# Design review: a nanobody against a Verrucomicrobiota RNase III domain-containing protein

A tryptophan on one of the target's helices marked this site, with a short glycine-containing loop just past that helix and an acidic stretch of a second helix alongside. The target was an RNase III domain-containing protein from Verrucomicrobiota, possibly a single domain of it, and the binder was a 122-residue nanobody. All structures and outcomes here were computed from models of the interface, not measured.

Target sequence: MKVDEVALTKEREEAWIGDAVLALYVREWILARGEGLDGEAFIRFTSNDFLRLHGNPTSVEAEIGRVYQDNDLQAGFDWIETNLLPRFLNREKQLAARDKAGRKKKR

Starting nanobody: QLQLVESGGGLVQAGGSLRLSCTASGFGRNMGWFRQGPGKEREFVASISVYFGYTYYADSVKGRFTISRDNAKNTLYLQMNSLKSEDTAVYYCATGRYYSSLYYNPALYDYWGKGTRVTVSS

Here is the predicted structure of the unmutated complex.
């Protein structure tokens, strides 16, 4: 296996782990908000469309996976909270504003 | 086993303030304050999620009470301002192992302190 192929394989495997860490963070965050289950918010937060606001989605998840594996689960959560949650909350505000505008035009 | 110890209760005049503390050997995912007045059932006062820091309050205490925790760790606080006679109760610290939309329900809290008495004189 060439050096470039090893690096790509490692990144994909790190992203495999990081995907699970991100999913756990988002599910716990949704429950901690006290508003009950919200599968649509979970899908939006974990989507490639959202992750792309920060960087390449595979690379973003791979970094989460590396932070988790090099440290612990709380470090992975801290990374998500610092680097992703503020962007998600801002995007949710923008989407809610567009929904209200579209609802006024609904027919 | 988790052990929770409340302190800071006492006698205070209406309009006054008290700060309750709860020290613990550890906390679960939620920490909360509940209270039980004479002849009443235990009722929710406030809660905070441990990692995420979201706070929730009973309507009767919103704007007057503040829940917080010390980042250095195993201490939960309840700052009680503008106290009223109806705030007279034994106040209990509690922690639950799970995040839940039912954070106000005592059944979701696994460990409880023995309580600290707050008496508000009119």
């Amino acid at each position: 296996m060439k050096v470039d192929e090893v690096a790509l394989t490692k990144e994909r495997e790190e992203a495999w782990i990081g995907d699970a860490v991100l999913a756990l963070y988002v599910r716990e965050w949704i429950l901690a908000r006290g508003e009950g289950l919200d599968g649509e918010a979970f899908i939006r937060f974990t989507s490639n469309d959202f992750l792309r606001l920060h960087g390449n989605p595979t690379s973003v998840e791979a970094e989460i996976g590396r932070v988790y594996q090099d440290n612990d689960l709380q470090a992975g959560f801290d990374w998500i909270e610092t680097n992703l949650l503020p962007r998600f909350l801002n995007r949710e505000k923008q989407l809610a504003a567009r929904d209200k505008a579209g609802r006024k035009k609904k027919r | 086993q988790l052990q929770l110890v409340e302190s800071g209760g006492g006698l205070v005049q209406a309009g006054g303030s008290l700060r309750l503390s709860c020290t613990a050997s550890g906390f679960g995912r939620n920490m909360g304050w509940f209270r039980q007045g004479p002849g009443k059932e235990r009722e929710f006062v406030a809660s905070i999620s441990v990692y995420f820091g979201y706070t929730y309050y009973a309507d009767s205490v919103k704007g007057r009470f503040t829940i917080s925790r010390d980042n250095a760790k195993n201490t939960l606080y309840l700052q009680m301002n503008s106290l009223k006679s109806e705030d007279t109760a034994v106040y209990y610290c509690a922690t639950g192992r799970y995040y839940s939309s039912l954070y106000y329900n005592p059944a979701l809290y696994d460990y409880w302190g023995k309580g600290t008495r707050v008496t508000v004189s009119s």

Numbering ran sequentially along each chain, without an antibody scheme. The binder initially met the target through R29 in CDR1, its first binding loop, through Y51, F52, Y54 and Y56 in the CDR2 region, and through Y99 and Y103 in CDR3. Each variant was made from the best design so far, called the working design, and compared with it.

## F52→L/S101→T

The predicted call on F52→L/S101→T was much weaker binding. Binder F52 had rested against target Y25, E28, W29 and A32, while binder S101 only grazed target L31 and the G34–G36 loop. The variant had no reliable pose. Losing the aromatic ring seemed the likelier cause, but the mutations were not separated.

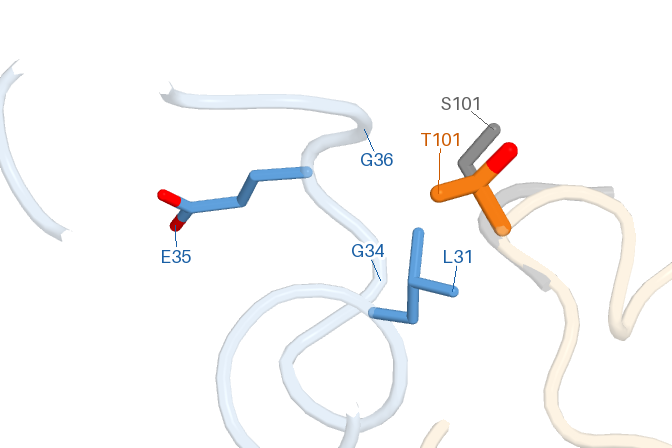
S101→T laid onto the earlier pose near target L31 and G34–G36, with the old side chain gray, the new one orange and target residues blue. Here and below, any dashes link polar atoms that lie close in one sampled model; only those that persist from model to model count as bonds in the text.

## Y99→W

After Y99→W, the binder was predicted to hold the target far more loosely than the working design did. The tyrosine had lain against target E28, L31 and A32. With tryptophan, the binder could not be placed with confidence, perhaps because the larger ring did not fit that helix surface.

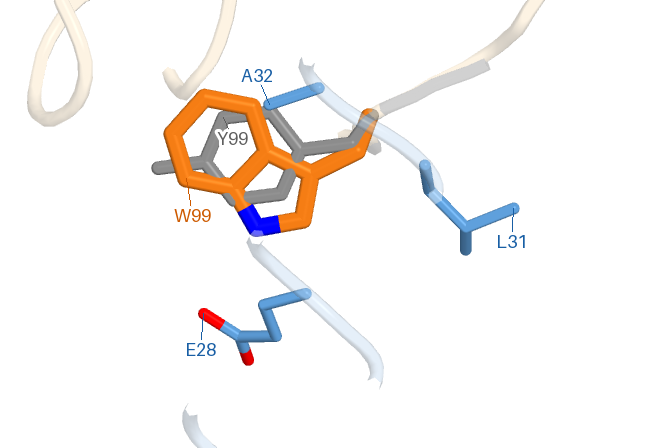
Y99→W beside target E28, L31 and A32.

## Y99→R/Y103→T

If tested, Y99→R/Y103→T was expected to come out far behind the working design. It removed two CDR3 rings, one covering target E28, L31 and A32 and the other target G34. Arginine could in principle have paired with target E28, but no dependable pose emerged to support that.

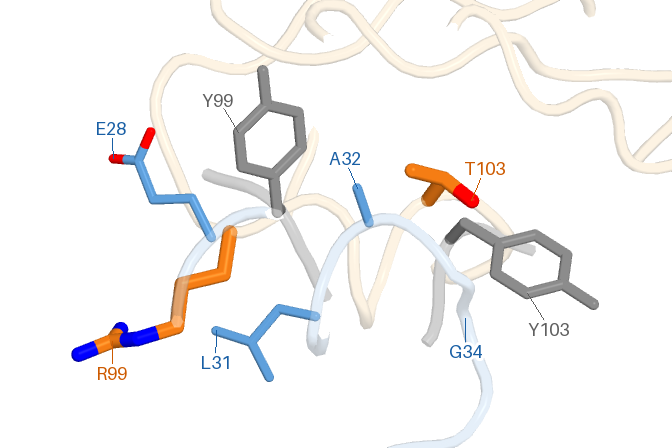
Y99→R/Y103→T laid onto the earlier pose, with target E28, L31, A32 and G34.

## R29→K/Y51→R

R29→K/Y51→R was annotated as affinity-enhancing in the prediction, and both mutations were carried forward. Lysine kept the salt bridge from binder position 29 to target E28. Binder Y51 had leaned on target Q74, F77 and E81, hydrogen-bonding to D78 and the backbone of F77 and D78. Arginine instead formed salt bridges with target D78 and E81, hydrogen-bonded to Q74 and lay against Y25 and F77. Matching this acidic patch with a positive charge probably helped, though neither mutation was tried alone.

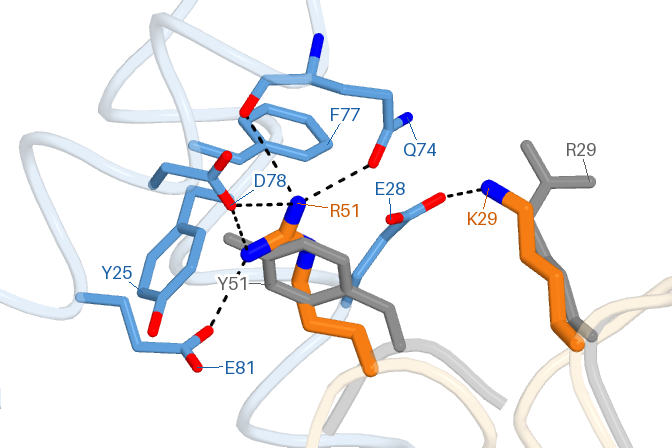
R29→K/Y51→R with target Y25, E28, Q74, F77, D78 and E81.

## F52→M

In the model, F52→M appeared to leave the binder much worse at binding. The ring's packing against target Y25, E28, W29 and A32 gave way to an uncertain pose. Methionine is hydrophobic but flexible, which suggested that shape mattered here as well as nonpolar character.

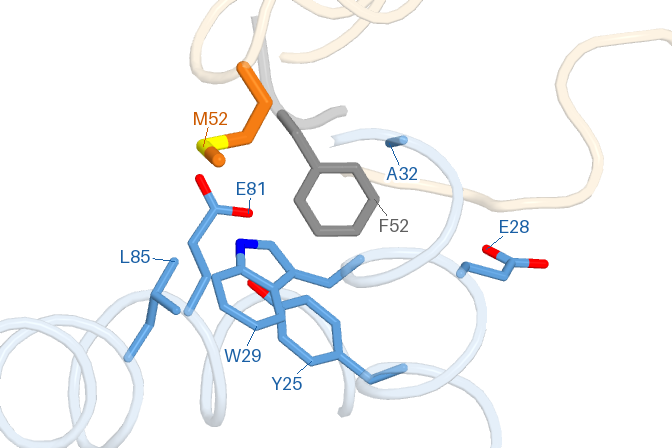
F52→M among target Y25, E28, W29, A32, E81 and L85.

## Y54→F

For Y54→F, the predicted call was stronger binding, and the mutation joined the working design. Phenylalanine kept the packing against target W29, A32 and R33 while giving up tyrosine's hydrogen bond to W29. The contacts alone did not explain the gain. Possibly that bond had not repaid the cost of stripping water from the hydroxyl.

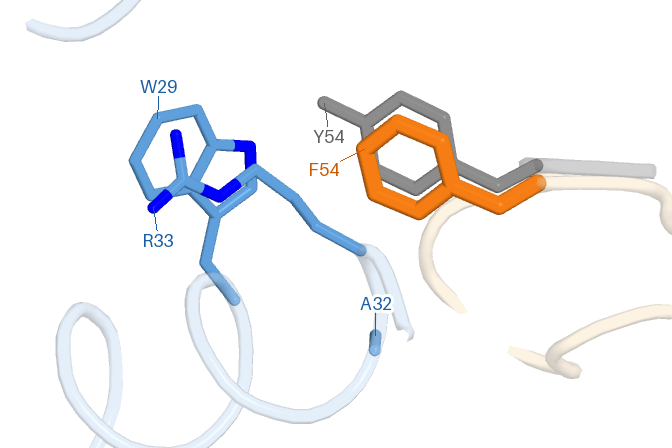
Y54→F against target W29, A32 and R33.

## R51→W/Y56→V

With R51→W/Y56→V, the modelled grip was looser than the working design's. Tryptophan covered target Q74, F77 and D78 and hydrogen-bonded to E81, but could not form arginine's salt bridges. Valine made no lasting contact where binder Y56 had bonded to the backbone of target A32, R33 and G34. Either loss could have been responsible.

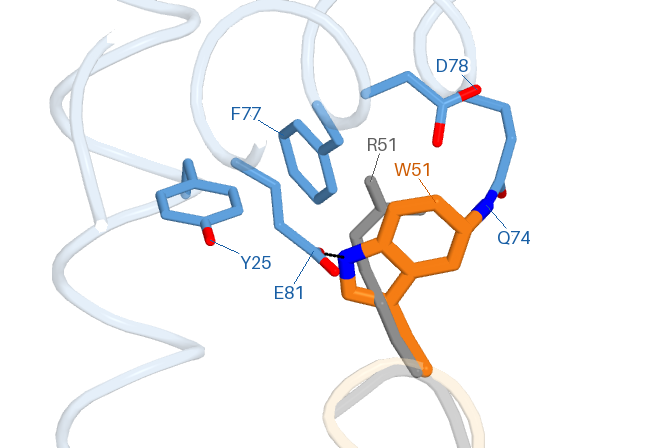
R51→W with target Y25, Q74, F77, D78 and E81.

## S49→N/Y56→H

S49→N/Y56→H was expected to finish ahead of the working design in a test, and both mutations were kept. Binder S49, at the start of CDR2, had only brushed target A32, whereas the longer asparagine hydrogen-bonded to its backbone. Histidine retained the bond to the backbone of target R33 but shed tyrosine's other contacts. Binder R51 also gained a bond to the backbone of target Q74. The new bonds may have outweighed those lost, but the credit belonged to the pair.

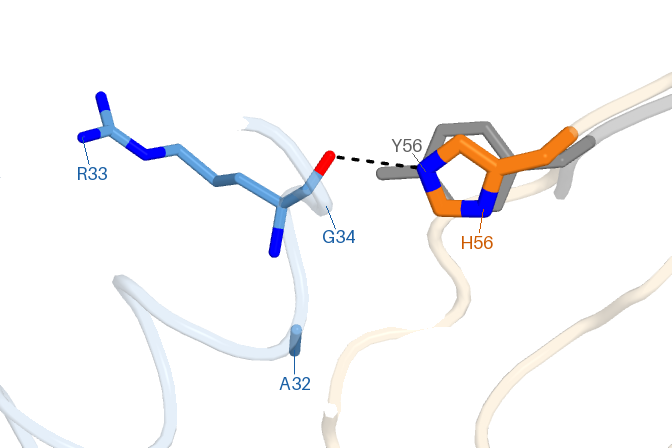
Y56→H beside target A32, R33 and G34.

## K29→I/N49→D

The computed annotation for K29→I/N49→D was affinity-reducing. Isoleucine lost the salt bridge to target E28, and aspartate merely skimmed target A32. Binder R51 also lost its bond to the backbone of target Q74. Unlike asparagine, a charged aspartate side chain cannot donate a hydrogen bond to a backbone carbonyl, so both mutations plausibly removed something useful.

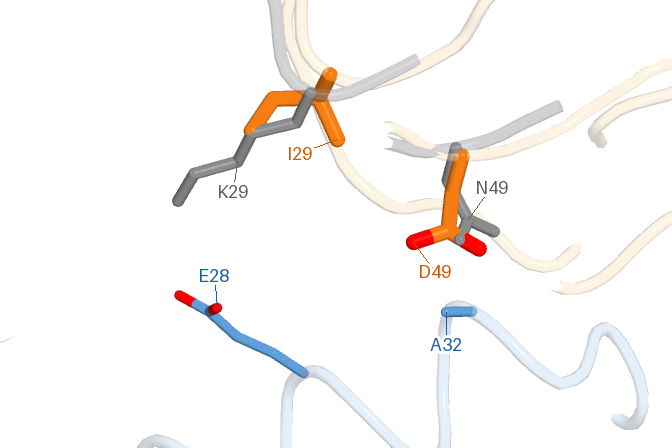
K29→I/N49→D with target E28 and A32.

## R51→H/F54→Q

As modelled, R51→H/F54→Q made the nanobody a far poorer binder. Histidine hydrogen-bonded to target Q74 and E81 but lacked the salt bridges and the packing against F77. Glutamine stayed against target A32 and R33 but lost W29. Weakening the charged and aromatic patches together may have explained the size of the drop.

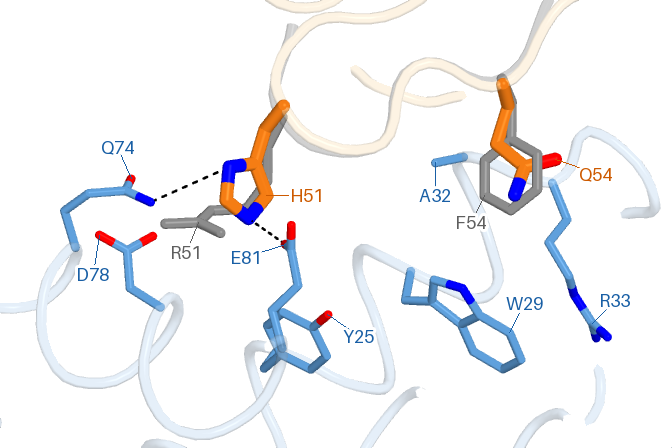
R51→H/F54→Q with target Y25, W29, A32, R33, Q74, D78 and E81.

## R51→K/F52→L

The prediction for R51→K/F52→L was sharply reduced binding. Lysine preserved the charge yet formed no salt bridges, scarcely reaching target Q74. Leucine kept target W29 and A32 but lost Y25 and E28, and binder N49 lost its bond to the backbone of target A32. These chemically conservative mutations apparently lacked, in combination, the necessary reach and shape.

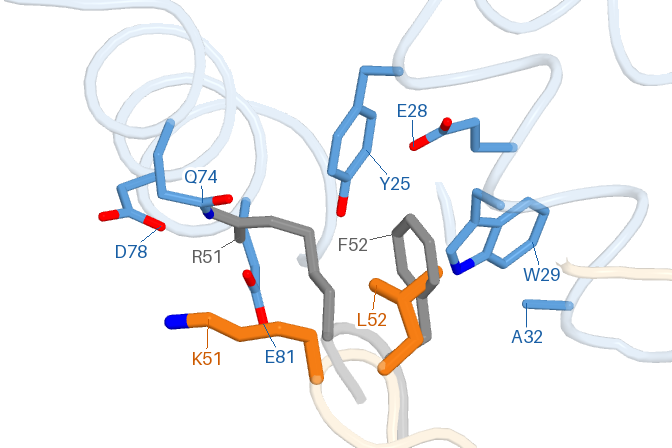
R51→K/F52→L with target Y25, E28, W29, A32, Q74, D78 and E81.

## R51→Y/H56→Y

After R51→Y/H56→Y restored two starting residues, the binder was predicted to hold on more loosely than the working design. Binder Y51 recovered its original contacts on the acidic helix at the expense of the salt bridges. Binder Y56 again bonded to the backbone of target A32, R33 and G34, where histidine reached only R33. Neutral hydrogen bonds seemed an inadequate trade for charge pairing.

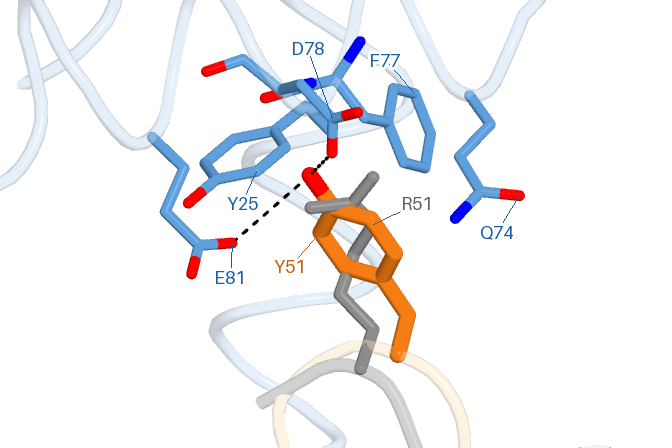
R51→Y facing target Y25, Q74, F77, D78 and E81.

## Y99→K

In a binding test, Y99→K was expected to trail the working design. Lysine formed a salt bridge with target E28 but gave up tyrosine's packing against L31 and A32. Binder K29 lost its own bridge to that glutamate, and binder N49 and R51 lost their bonds to the target backbone, although binder S101 gained packing against target L31 and G36. The new salt bridge thus appeared to displace an existing one.

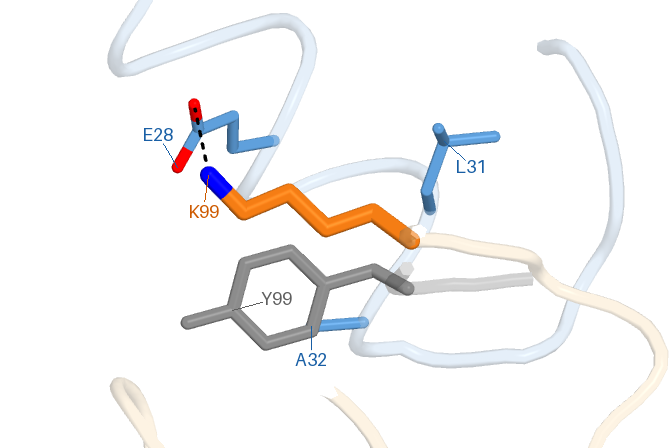
Y99→K beside target E28, L31 and A32.

## F52→V

F52→V was annotated as strongly affinity-reducing in the model. Where phenylalanine had spanned target Y25, E28, W29 and A32, valine only grazed W29 and E81. Binder R51 also lost its bond to the backbone of target Q74. The short, branched side chain probably left the ring's space unfilled.

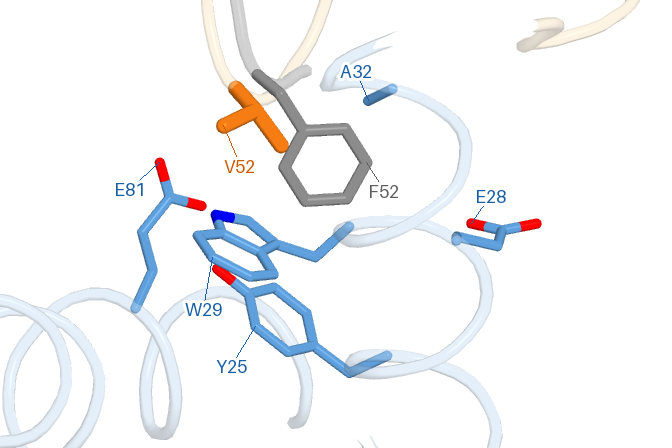
F52→V among target Y25, E28, W29, A32 and E81.

## R51→Y/F54→Y

In this model, R51→Y/F54→Y appeared to leave the binder worse at binding. Binder Y51 hydrogen-bonded to target D78 and E81 in place of the salt bridges, and binder Y54 regained its bond to target W29 with the same packing partners. The result agreed with the earlier preference for phenylalanine at 54, though each mutation's share was unresolved.

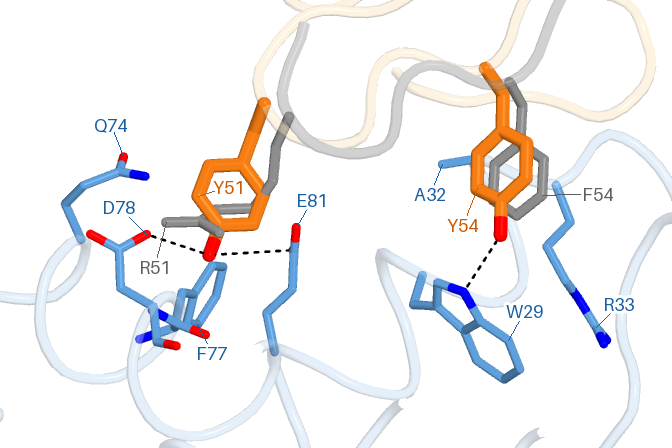
R51→Y/F54→Y with target W29, A32, R33, Q74, F77, D78 and E81.

## H56→L

The computed call on H56→L was reduced binding. Histidine had hydrogen-bonded to the backbone of target R33, whereas leucine made only glancing contact with R33 and G34. Helix ends often expose backbone carbonyls, so this spot likely suited a hydrogen-bond donor better than a nonpolar side chain.

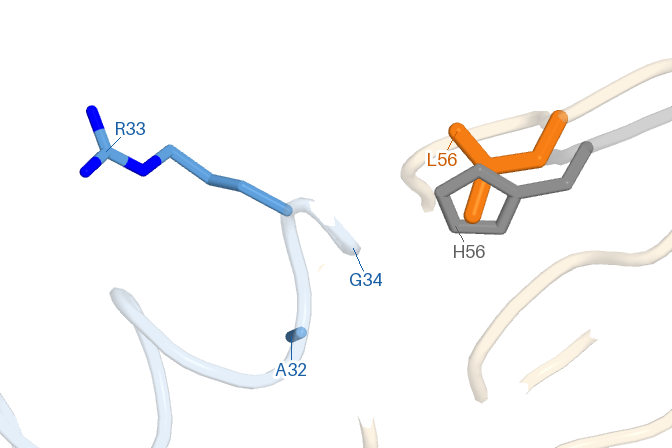
H56→L near target A32, R33 and G34.

## Y99→N/S100→D

Following Y99→N/S100→D, the predicted hold was far looser than the working design's. Asparagine made no persistent contact where tyrosine had covered target E28, L31 and A32. Binder position 100 stayed marginal, with aspartate just brushing target L31, while binder N49 and R51 lost their bonds to the target backbone. The missing ring was a likely cause, though added negative charge near an acidic site may have contributed.

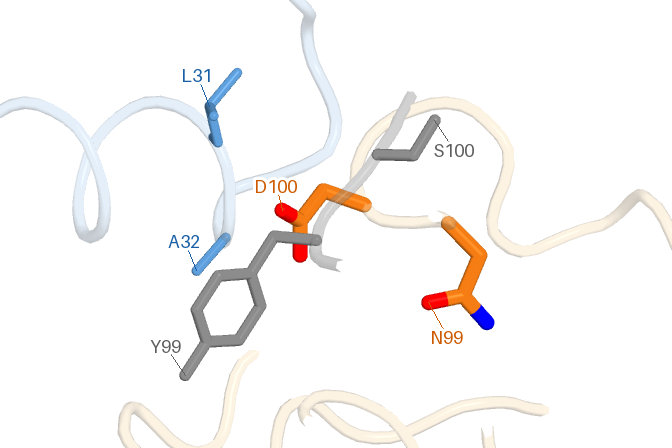
Y99→N/S100→D near target L31 and A32, with the old binder laid onto the new pose.

## S101→A/Y103→G

If tested, S101→A/Y103→G was expected to fall far behind the working design. Alanine preserved serine's packing against target G34, but glycine lost tyrosine's contact with that residue, and binder R51 lost its bond to the backbone of target Q74. These changes hardly explained so large a drop. Glycine may also have loosened CDR3.

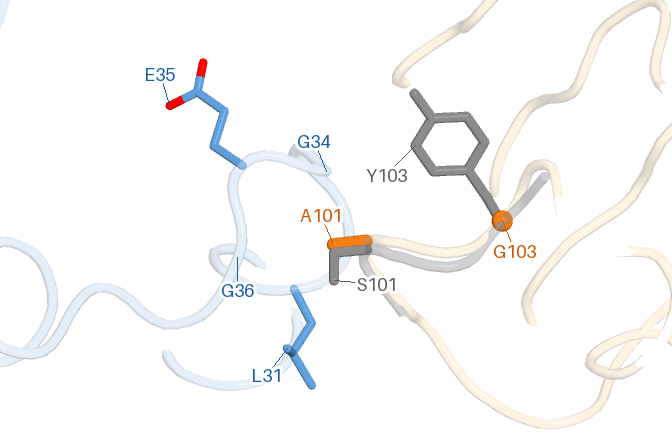
S101→A/Y103→G with target L31, G34, E35 and G36.

## H56→T/S101→Q

The predicted annotation for H56→T/S101→Q was strongly affinity-reducing. Binder H56 had bonded to the backbone of target R33, and binder S101 had sat against target G34. Threonine may have been too short or glutamine too bulky, but without a trustworthy pose neither idea could be checked.

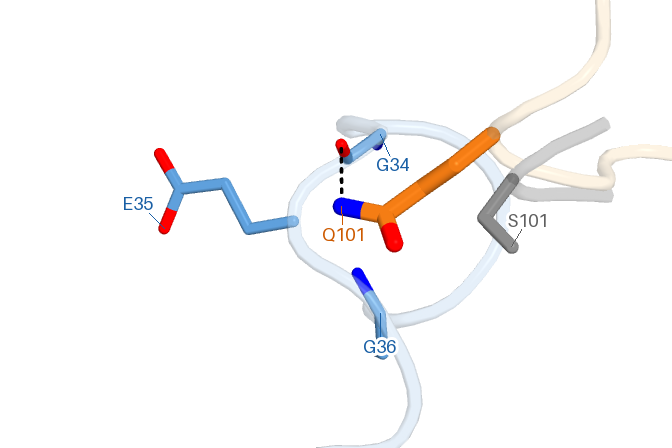
S101→Q beside target G34, E35 and G36.

## The final design

The best design carried R29→K/S49→N/Y51→R/Y54→F/Y56→H. It was predicted to bind far better than the starting nanobody, with moderate confidence in the modelled interface.

Final nanobody: QLQLVESGGGLVQAGGSLRLSCTASGFGKNMGWFRQGPGKEREFVASINVRFGFTHYADSVKGRFTISRDNAKNTLYLQMNSLKSEDTAVYYCATGRYYSSLYYNPALYDYWGKGTRVTVSS

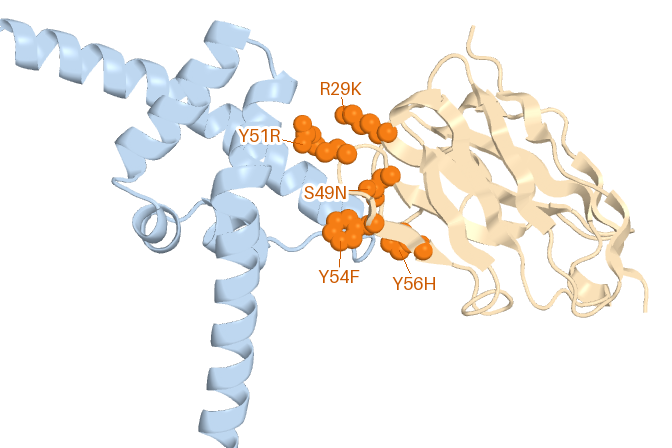
The whole final complex, with the target pale blue, the binder pale orange and side chains that differ from the start as orange spheres.

## What the target wanted from a binder

The predictions favored aromatic rings along the helix bearing target W29 and A32: phenylalanine at binder positions 52 and 54, and tyrosine at 99. Single mutations supported each choice. Methionine or valine at 52, tyrosine at 54, and tryptophan or lysine at 99 all fared worse.

Around that core, the models favored positive charges facing the target's acids, with binder K29 at target E28 and binder R51 at target D78 and E81. They also favored hydrogen-bond donors at the helix end, with binder N49 and H56 reaching the backbone of target A32 and R33. Binder positions 29, 49 and 51 only ever changed alongside another position, so their individual roles remained inferences, although every variant that replaced R51 lost ground. Similarly paired evidence supported a small residue at binder position 101 and tyrosine at 103, both against target G34.

The predictions argued against shrinking the core rings, putting nonpolar side chains where the target's backbone offered hydrogen bonds, and aiming a second positive charge at an already paired acid at the cost of packing.